# Side-chain replacements in a minibinder against a DinB family protein

The target is a DinB family protein from Alteromonadaceae.

Target sequence: MFNNVIALEGQLETVQQAKDFLLGLSAENYQVVIKPHFASSAGAHMRHILDHYLALKDGLTPGFINYNKRNRYSNVESCPQTALLQWQEVEKWLIEVSLLDADTPLIVVCEASVNKTQNTQTKSTLARELVFVSSHAVHHFSLLAVINSLLGNKDEINFGIAPSTATYVRQQA

Starting binder sequence: NLAKLKREIKKILALIRKAQRMLRKAEAGGSPEDKKAAEELRKIIKELKRRLIKVVEQQFEEERRAAQ

Folding the sequences together gives this model.
């Protein structure tokens, strides 16, 4: 509540995990789809994460965020260097946005159902949405850790660690 | 020199946390001195964050060089 620096430090740790993953992966492996386990590449997951950060950034001024809408930077999915540059911009933006009131009101649209298109609108705050996009990123990092392990790069895998993520990876062995 | 840059980032974040605590105390006060202190603390926090951006940019360039 009263310590925005703690929230900033955690946000920057999440960014560093993404950067470390990208720095340790070849461009070829970034684009690989490991079937039947996954329908999407590491690049597709990374683009999805970055789209959420960008949706928050773009929605901040109007006070309205639509996580279903995206910027056009298709090279993020195919090029890890493009993703790294975007993460640098996100990192600088997170430092800048930490100057704002944590309770800045926002309206959010998101998908409510996996089985049908169902958009919802909810009231939120800047601080809450920052936690959401970083938590969303960590969830995808758990999937990226599995992808990386299947590619033979296990020694980099402590990024995005949640108890459920560690258990999932161990159970797939 | 990534280890040095990471230590500098940690130090700047600690300074920001300290300045933010002092800012909250000044904002809780109602005196003209408290309002002046709050304004100066906001300037200090902004400068610390600007400096943090520079160090983060340096860290990024070192990370990119190490990856090449």
């Amino acid at each position: 509540m009263f310590n925005n620096v703690i929230a900033l430090e955690g946000q920057l740790e999440t960014v560093q995990q993404a950067k470390d993953f990208l720095l340790g992966l070849s461009a070829e492996n970034y684009q690989v789809v490991i079937k039947p386990h996954f329908a999407s590449s590491a690049g597709a997951h990374m683009r999805h994460i970055l789209d959420h950060y960008l949706a928050l950034k773009d929605g901040l001024t109007p006070g309205f965020i639509n996580y279903n809408k995206r910027n056009r930077y298709s090279n993020v999915e195919s090029c890890p260097q493009t993703a790294l540059l975007q993460w640098q911009e996100v990192e600088k933006w997170l430092i800048e946005v930490s100057l704002l009131d944590a309770d800045t009101p926002l309206i959010v649209v998101c998908e409510a159902s996996v089985n049908k298109t169902q958009n919802t609108q909810t009231k939120s705050t800047l601080a809450r949405e920052l936690v959401f996009v970083s938590s969303h990123a960590v969830h995808h990092f758990s999937l990226l850790a599995v992808i990386n392990s299947l590619l033979g790069n296990k020694d980099e895998i402590n990024f995005g660690i949640a108890p459920s993520t560690a258990t999932y990876v161990r159970q797939q062995a | 020199n990534l280890a040095k840059l990471k230590r500098e980032i940690k130090k700047i974040l600690a300074l920001i946390r300290k300045a933010q605590r002092m800012l909250r105390k000044a904002e809780a006060g109602g005196s003209p001195e408290d309002k002046k202190a709050a304004e100066e603390l906001r300037k200090i926090i902004k400068e610390l964050k600007r400096r943090l951006i520079k160090v983060v940019e340096q860290q990024f360039e070192e990370e990119r060089r190490a990856a090449q």

All structures and binding outcomes here are computed predictions, not laboratory measurements.

## Lys25→Glu

Lys25→Glu, in the binder's first helix, reduces predicted binding relative to the starting design, which is the baseline until a variant improves on it. Lys25 has no persistent contact with the target, yet the variant cannot be placed reliably. The charge reversal might affect the helix or longer-range electrostatics, but direct contacts do not explain the loss.

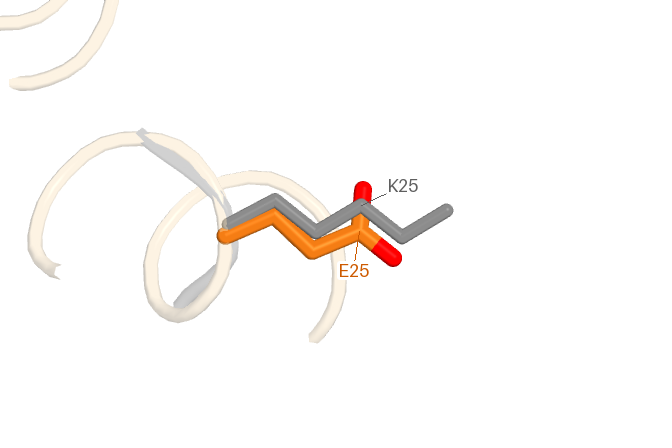
Lys25→Glu overlaid on the baseline pose, with the old side chain gray and the new one orange; target residues, blue in close-ups, are too distant to appear. Dashes in these pictures mark polar contacts in a single prediction; some don't hold up in repeat predictions, and the text doesn't count them.

## Leu13→Lys

Predicted binding falls sharply with Leu13→Lys, also in the first helix. The leucine rests against target Leu8 and Glu9, whereas the lysine variant has no well-defined binding position. Although the glutamate might seem a good partner for lysine, the cost of partly burying a charge beside Leu8 probably outweighs any attraction. Leu13 stays.

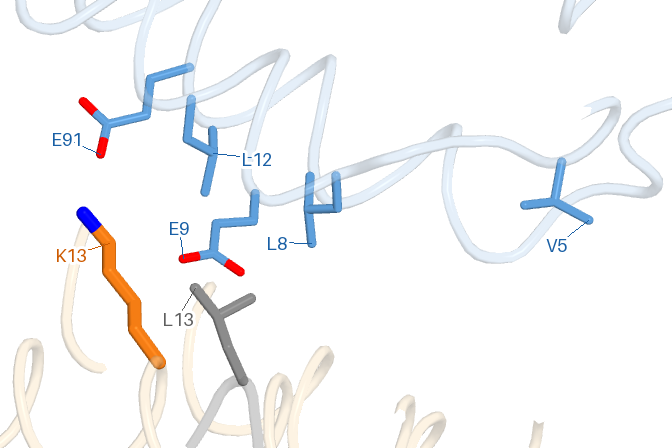
Leu13→Lys with target Val5, Leu8, Glu9, Leu12 and Glu91.

## Leu52→Phe

In the second helix, Leu52→Phe greatly reduces predicted binding. Leu52 makes a nonpolar contact with target Ile95, and with phenylalanine the arrangement of the complex becomes uncertain. Both side chains are hydrophobic, so the likely difficulty is fitting a broad, rigid ring into space suited to leucine. The baseline stands.

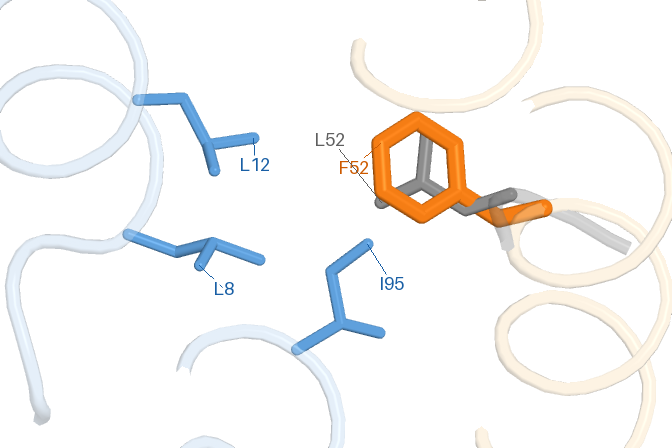
Leu52→Phe with target Leu8, Leu12 and Ile95.

## Glu57→Gln

The second-helix replacement Glu57→Gln reduces predicted binding and is set aside. Glu57 lies along target Lys92 and forms a salt bridge with it, while the variant yields no dependable picture of the interface. Glutamine keeps nearly the same shape without the charge, which suggests that the ion pair itself matters.

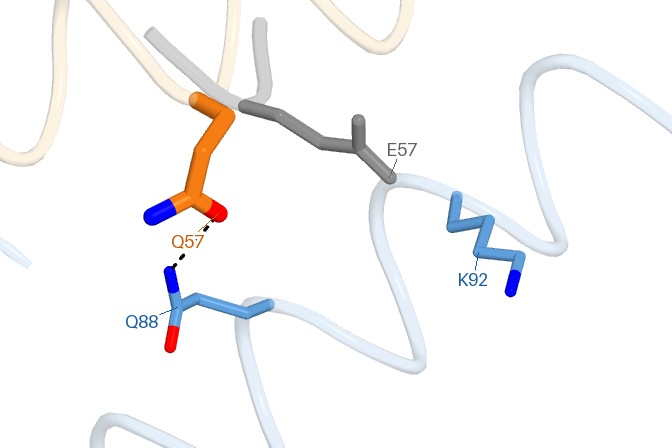
Glu57→Gln beside target Gln88 and Lys92.

## Val56→Tyr

With Val56→Tyr in the second helix, predicted binding is reduced. The compact valine sits against target Glu91, but the tyrosine variant settles into no clear orientation. A large phenol group may need more room than the facing helices allow. Valine is retained.

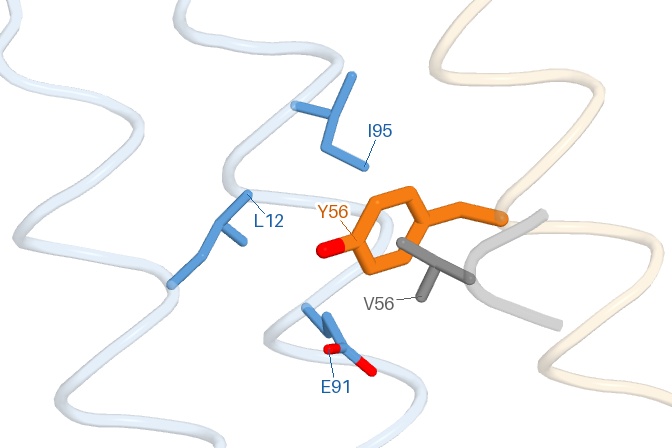
Val56→Tyr with target Leu12, Glu91 and Ile95.

## Glu63→Lys

Glu63→Lys, near the end of the second helix, leaves predicted binding essentially unchanged. Glu63 forms a salt bridge with target Lys19 but lies close to the similarly charged Asp20. Lysine pairs with Asp20 instead, preserving a hydrogen bond to target Gln16 and contact with Leu23. Elsewhere, binder Phe60 gains contact with target Lys19, and binder Ala67 with target Leu23.

Because this patch of the target presents both charges, the replacement seems to trade one pairing for another of similar value. The baseline keeps Glu63.

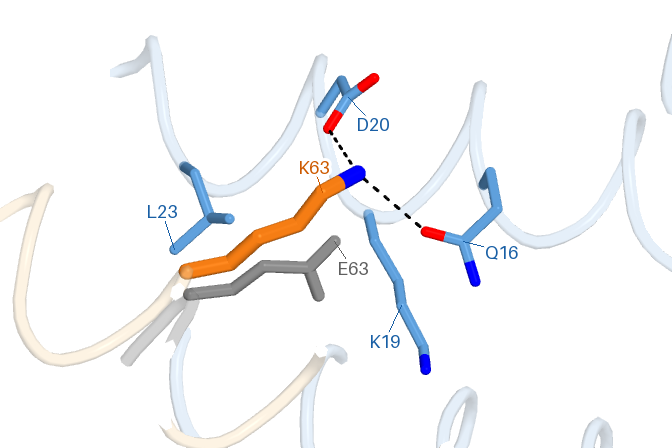
Glu63→Lys with target Gln16, Lys19, Asp20 and Leu23.

## Phe60→Arg

A large reduction in predicted binding follows Phe60→Arg in the second helix. The phenyl ring covers target Leu84, Leu85 and Gln88, and no reliable complex emerges with arginine. A charged, strongly hydrated side chain is presumably a poor substitute against the leucines. Phe60 remains.

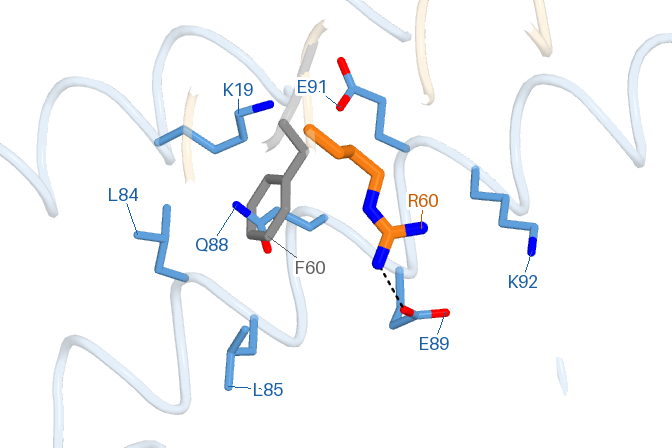
Phe60→Arg among target residues including Lys19, Leu84, Leu85 and Gln88.

## Arg24→Tyr

Predicted binding is about the same after Arg24→Tyr in the first helix. Arginine has no lasting partner on the target, while tyrosine reaches target Met1. Chain ends are often mobile, which may be why the added contact brings no evident benefit. The replacement is not carried forward.

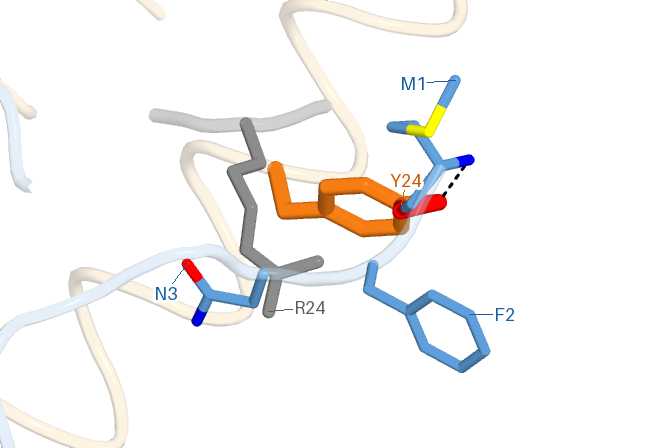
Arg24→Tyr near target Met1, Phe2 and Asn3.

## Leu52→Tyr

Leu52→Tyr, in the second helix, reduces predicted binding severely. Leucine's contact with target Ile95 gives way to an interface that cannot be modelled with confidence. Phenylalanine also causes a large loss here, so the ring they share is a likelier cause than tyrosine's hydroxyl. Leucine is kept.

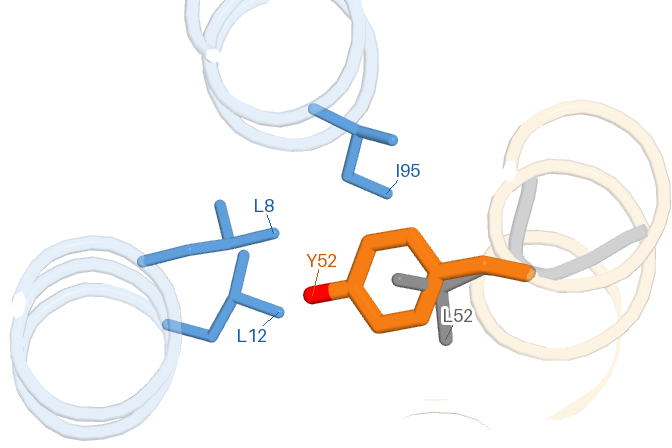
Leu52→Tyr overlaid on the baseline pose, with target Leu8, Leu12 and Ile95.

## Gln59→Trp

The variant carrying Gln59→Trp in the second helix shows greatly reduced predicted binding. Gln59 hydrogen-bonds to target Gln16, whereas the tryptophan variant has no trustworthy placement. The bulky indole probably fits poorly at this polar site and cannot reproduce the reach of a flexible chain. The baseline is unaltered.

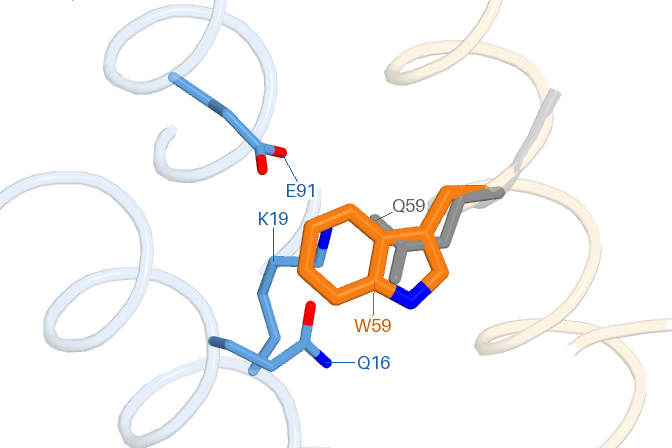
Gln59→Trp overlaid on the baseline pose, with target Gln16, Lys19 and Glu91.

## Leu52→Thr

Leu52→Thr reduces predicted binding, though less than the aromatic replacements at this second-helix position. The variant's position on the target is uncertain, but a shorter, more polar side chain would be expected to cover target Ile95 less well, and threonine is also less favorable in a helix. Taken together, these variants suggest that excess bulk costs more here than incomplete filling. Leu52 stays.

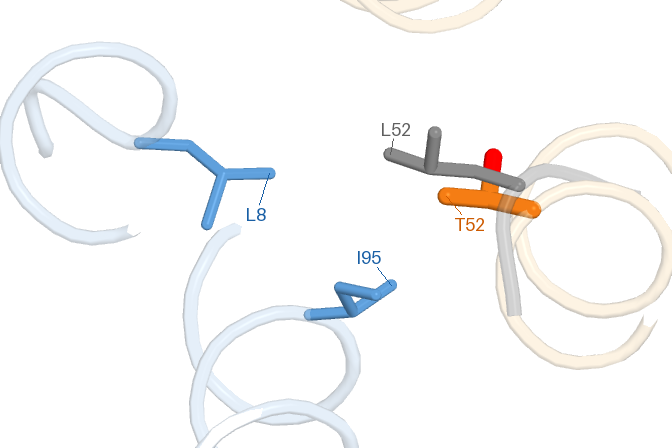
Leu52→Thr with target Leu8 and Ile95.

## Lys49→Met

Predicted binding is reduced by Lys49→Met in the second helix. Lys49 lies across target Ile95, Ser98 and Leu99, hydrogen-bonding to both the backbone and side chain of Ser98. The methionine variant gives no settled binding geometry. It may give up those bonds without gaining a better fit, since the side chain is still long and flexible. The replacement is not adopted.

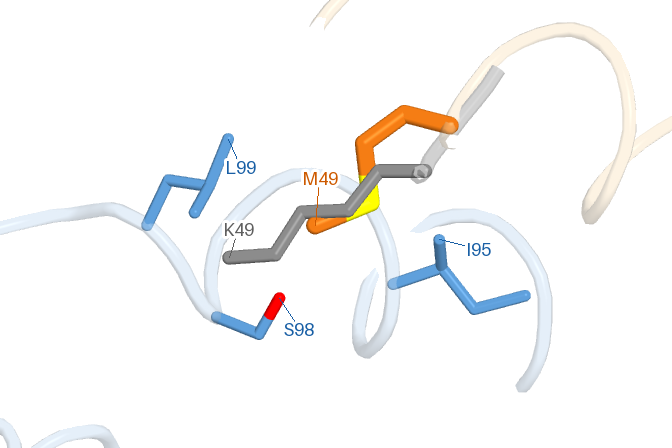
Lys49→Met with target Ile95, Ser98 and Leu99.

## Gln20→Lys

Gln20→Lys, in the first helix, improves predicted binding. Glutamine makes no consistent contact, whereas the longer lysine donates a hydrogen bond to the backbone of target Ser98. Elsewhere, the bond between binder Gln59 and target Gln16 is lost. The new link from the first helix appears to outweigh that loss, and the Lys20 variant becomes the baseline.

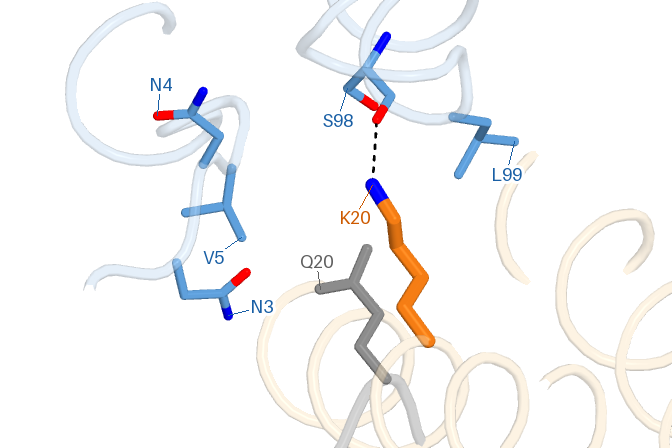
Gln20→Lys with target Asn3, Asn4, Val5, Ser98 and Leu99.

## Lys46→Ile

Against this baseline, Lys46→Ile in the second helix reduces predicted binding. Lys46 has no stable target contact, and isoleucine only grazes target Leu99. Meanwhile, binder Lys20 loses its hydrogen bond to the backbone of target Ser98. A marginal nonpolar contact seems too little to repay that disturbance, and Lys46 is retained.

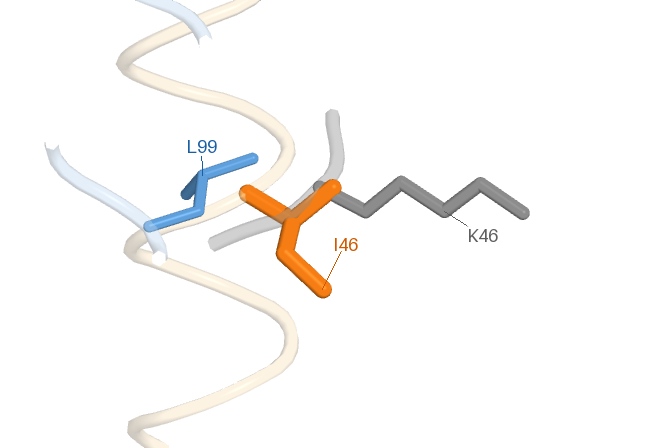
Lys46→Ile near target Leu99.

## Lys49→Val

With Lys49→Val in the second helix, predicted binding is greatly improved. In the current baseline, Lys49 touches target Ile95 and Leu99, while the hydrogen bond to target Ser98 comes from binder Lys20. Valine preserves the nonpolar contacts, and binder Ile53 gains contact with target Glu96. A short, branched side chain may let the helix seat more snugly without holding a charge beside hydrophobic residues.

The loss with methionine suggests that hydrophobicity alone is insufficient. However, methionine is tested with Gln20 and valine with Lys20, so the difference could reflect shape, the presence of another partner for target Ser98, or both. Val49 joins Lys20 in the baseline.

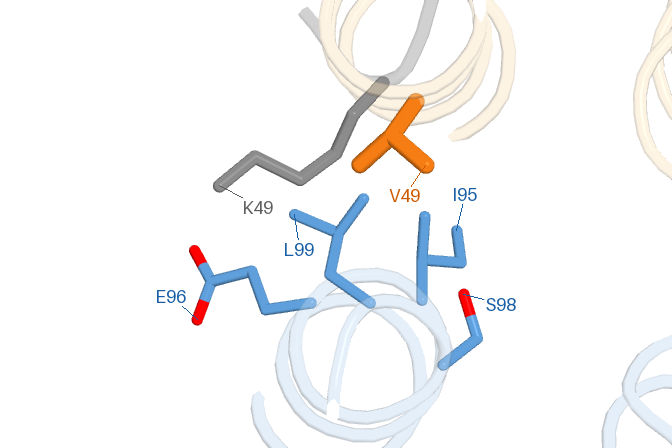
Lys49→Val with target Ile95, Glu96, Ser98 and Leu99.

## Gln59→Lys

Predicted binding improves with Gln59→Lys in the second helix. In this baseline, Gln59 only brushes target Gln16, Lys19 and Glu91. Lysine restores a hydrogen bond to Gln16, and binder Phe60 gains contact with target Lys19. There are apparent costs: the new positive charge lies near that same lysine, and binder Glu63 loses its salt bridge to it.

The gains seem to prevail, perhaps because a slender, flexible donor can reach target Gln16 where tryptophan fits poorly. Lys59 is carried forward.

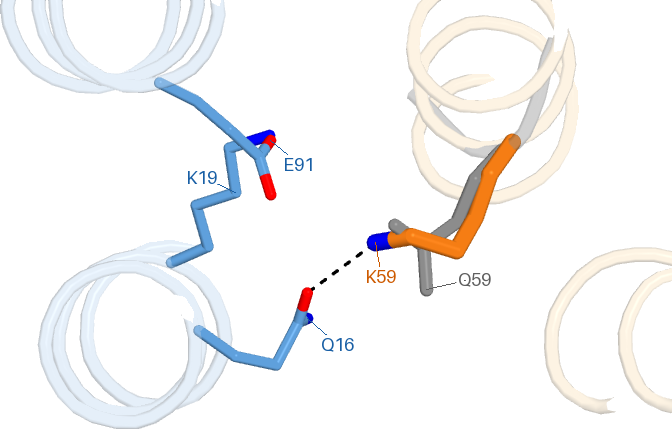
Gln59→Lys with target Gln16, Lys19 and Glu91.

## The design with Gln20→Lys, Lys49→Val and Gln59→Lys

The best design of the series combines these three replacements. Its predicted binding is greatly improved over the start, and its interface is modelled with confidence.

Final binder sequence: NLAKLKREIKKILALIRKAKRMLRKAEAGGSPEDKKAAEELRKIIKELVRRLIKVVEQKFEEERRAAQ

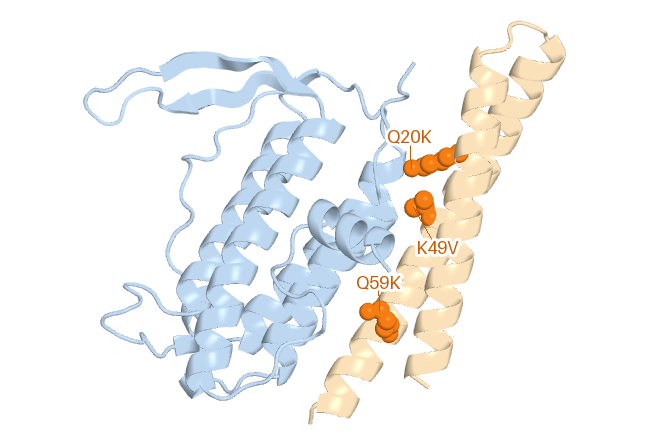
The whole final complex, with the target pale blue, the binder pale orange, and the replaced side chains Lys20, Val49 and Lys59 as orange spheres.

## What this target wants from a binder

The predictions favor a nonpolar core of carefully sized side chains. Binder Val49, Leu52, Ile53 and Val56 gather around target Ile95, with Val49 also meeting Leu99. Position 52 does better with leucine than with aromatic rings or threonine, and position 49 does best with valine, at least when Lys20 is present. Flanking this core, binder Leu13 lies against target Leu8, Glu9 and Leu12, and binder Phe60 against target Lys19, Leu84, Leu85 and Gln88.

Around the core, the favored design pairs binder Glu57 with target Lys92 and binder Arg17 with target Glu9, although Arg17, like Ile53, is never varied. Long hydrogen-bond donors suit binder positions 20 and 59, where lysines reach the target's Ser98 backbone and Gln16, respectively. Position 63 accepts either glutamate or lysine in the starting design.

The predictions argue against positive charges at binder positions 13 and 60, large rings at 52, 56 and 59, and loss of the charge at 57. They also disfavor Lys25→Glu and Lys46→Ile, so a residue without a steady target contact is not necessarily free to change.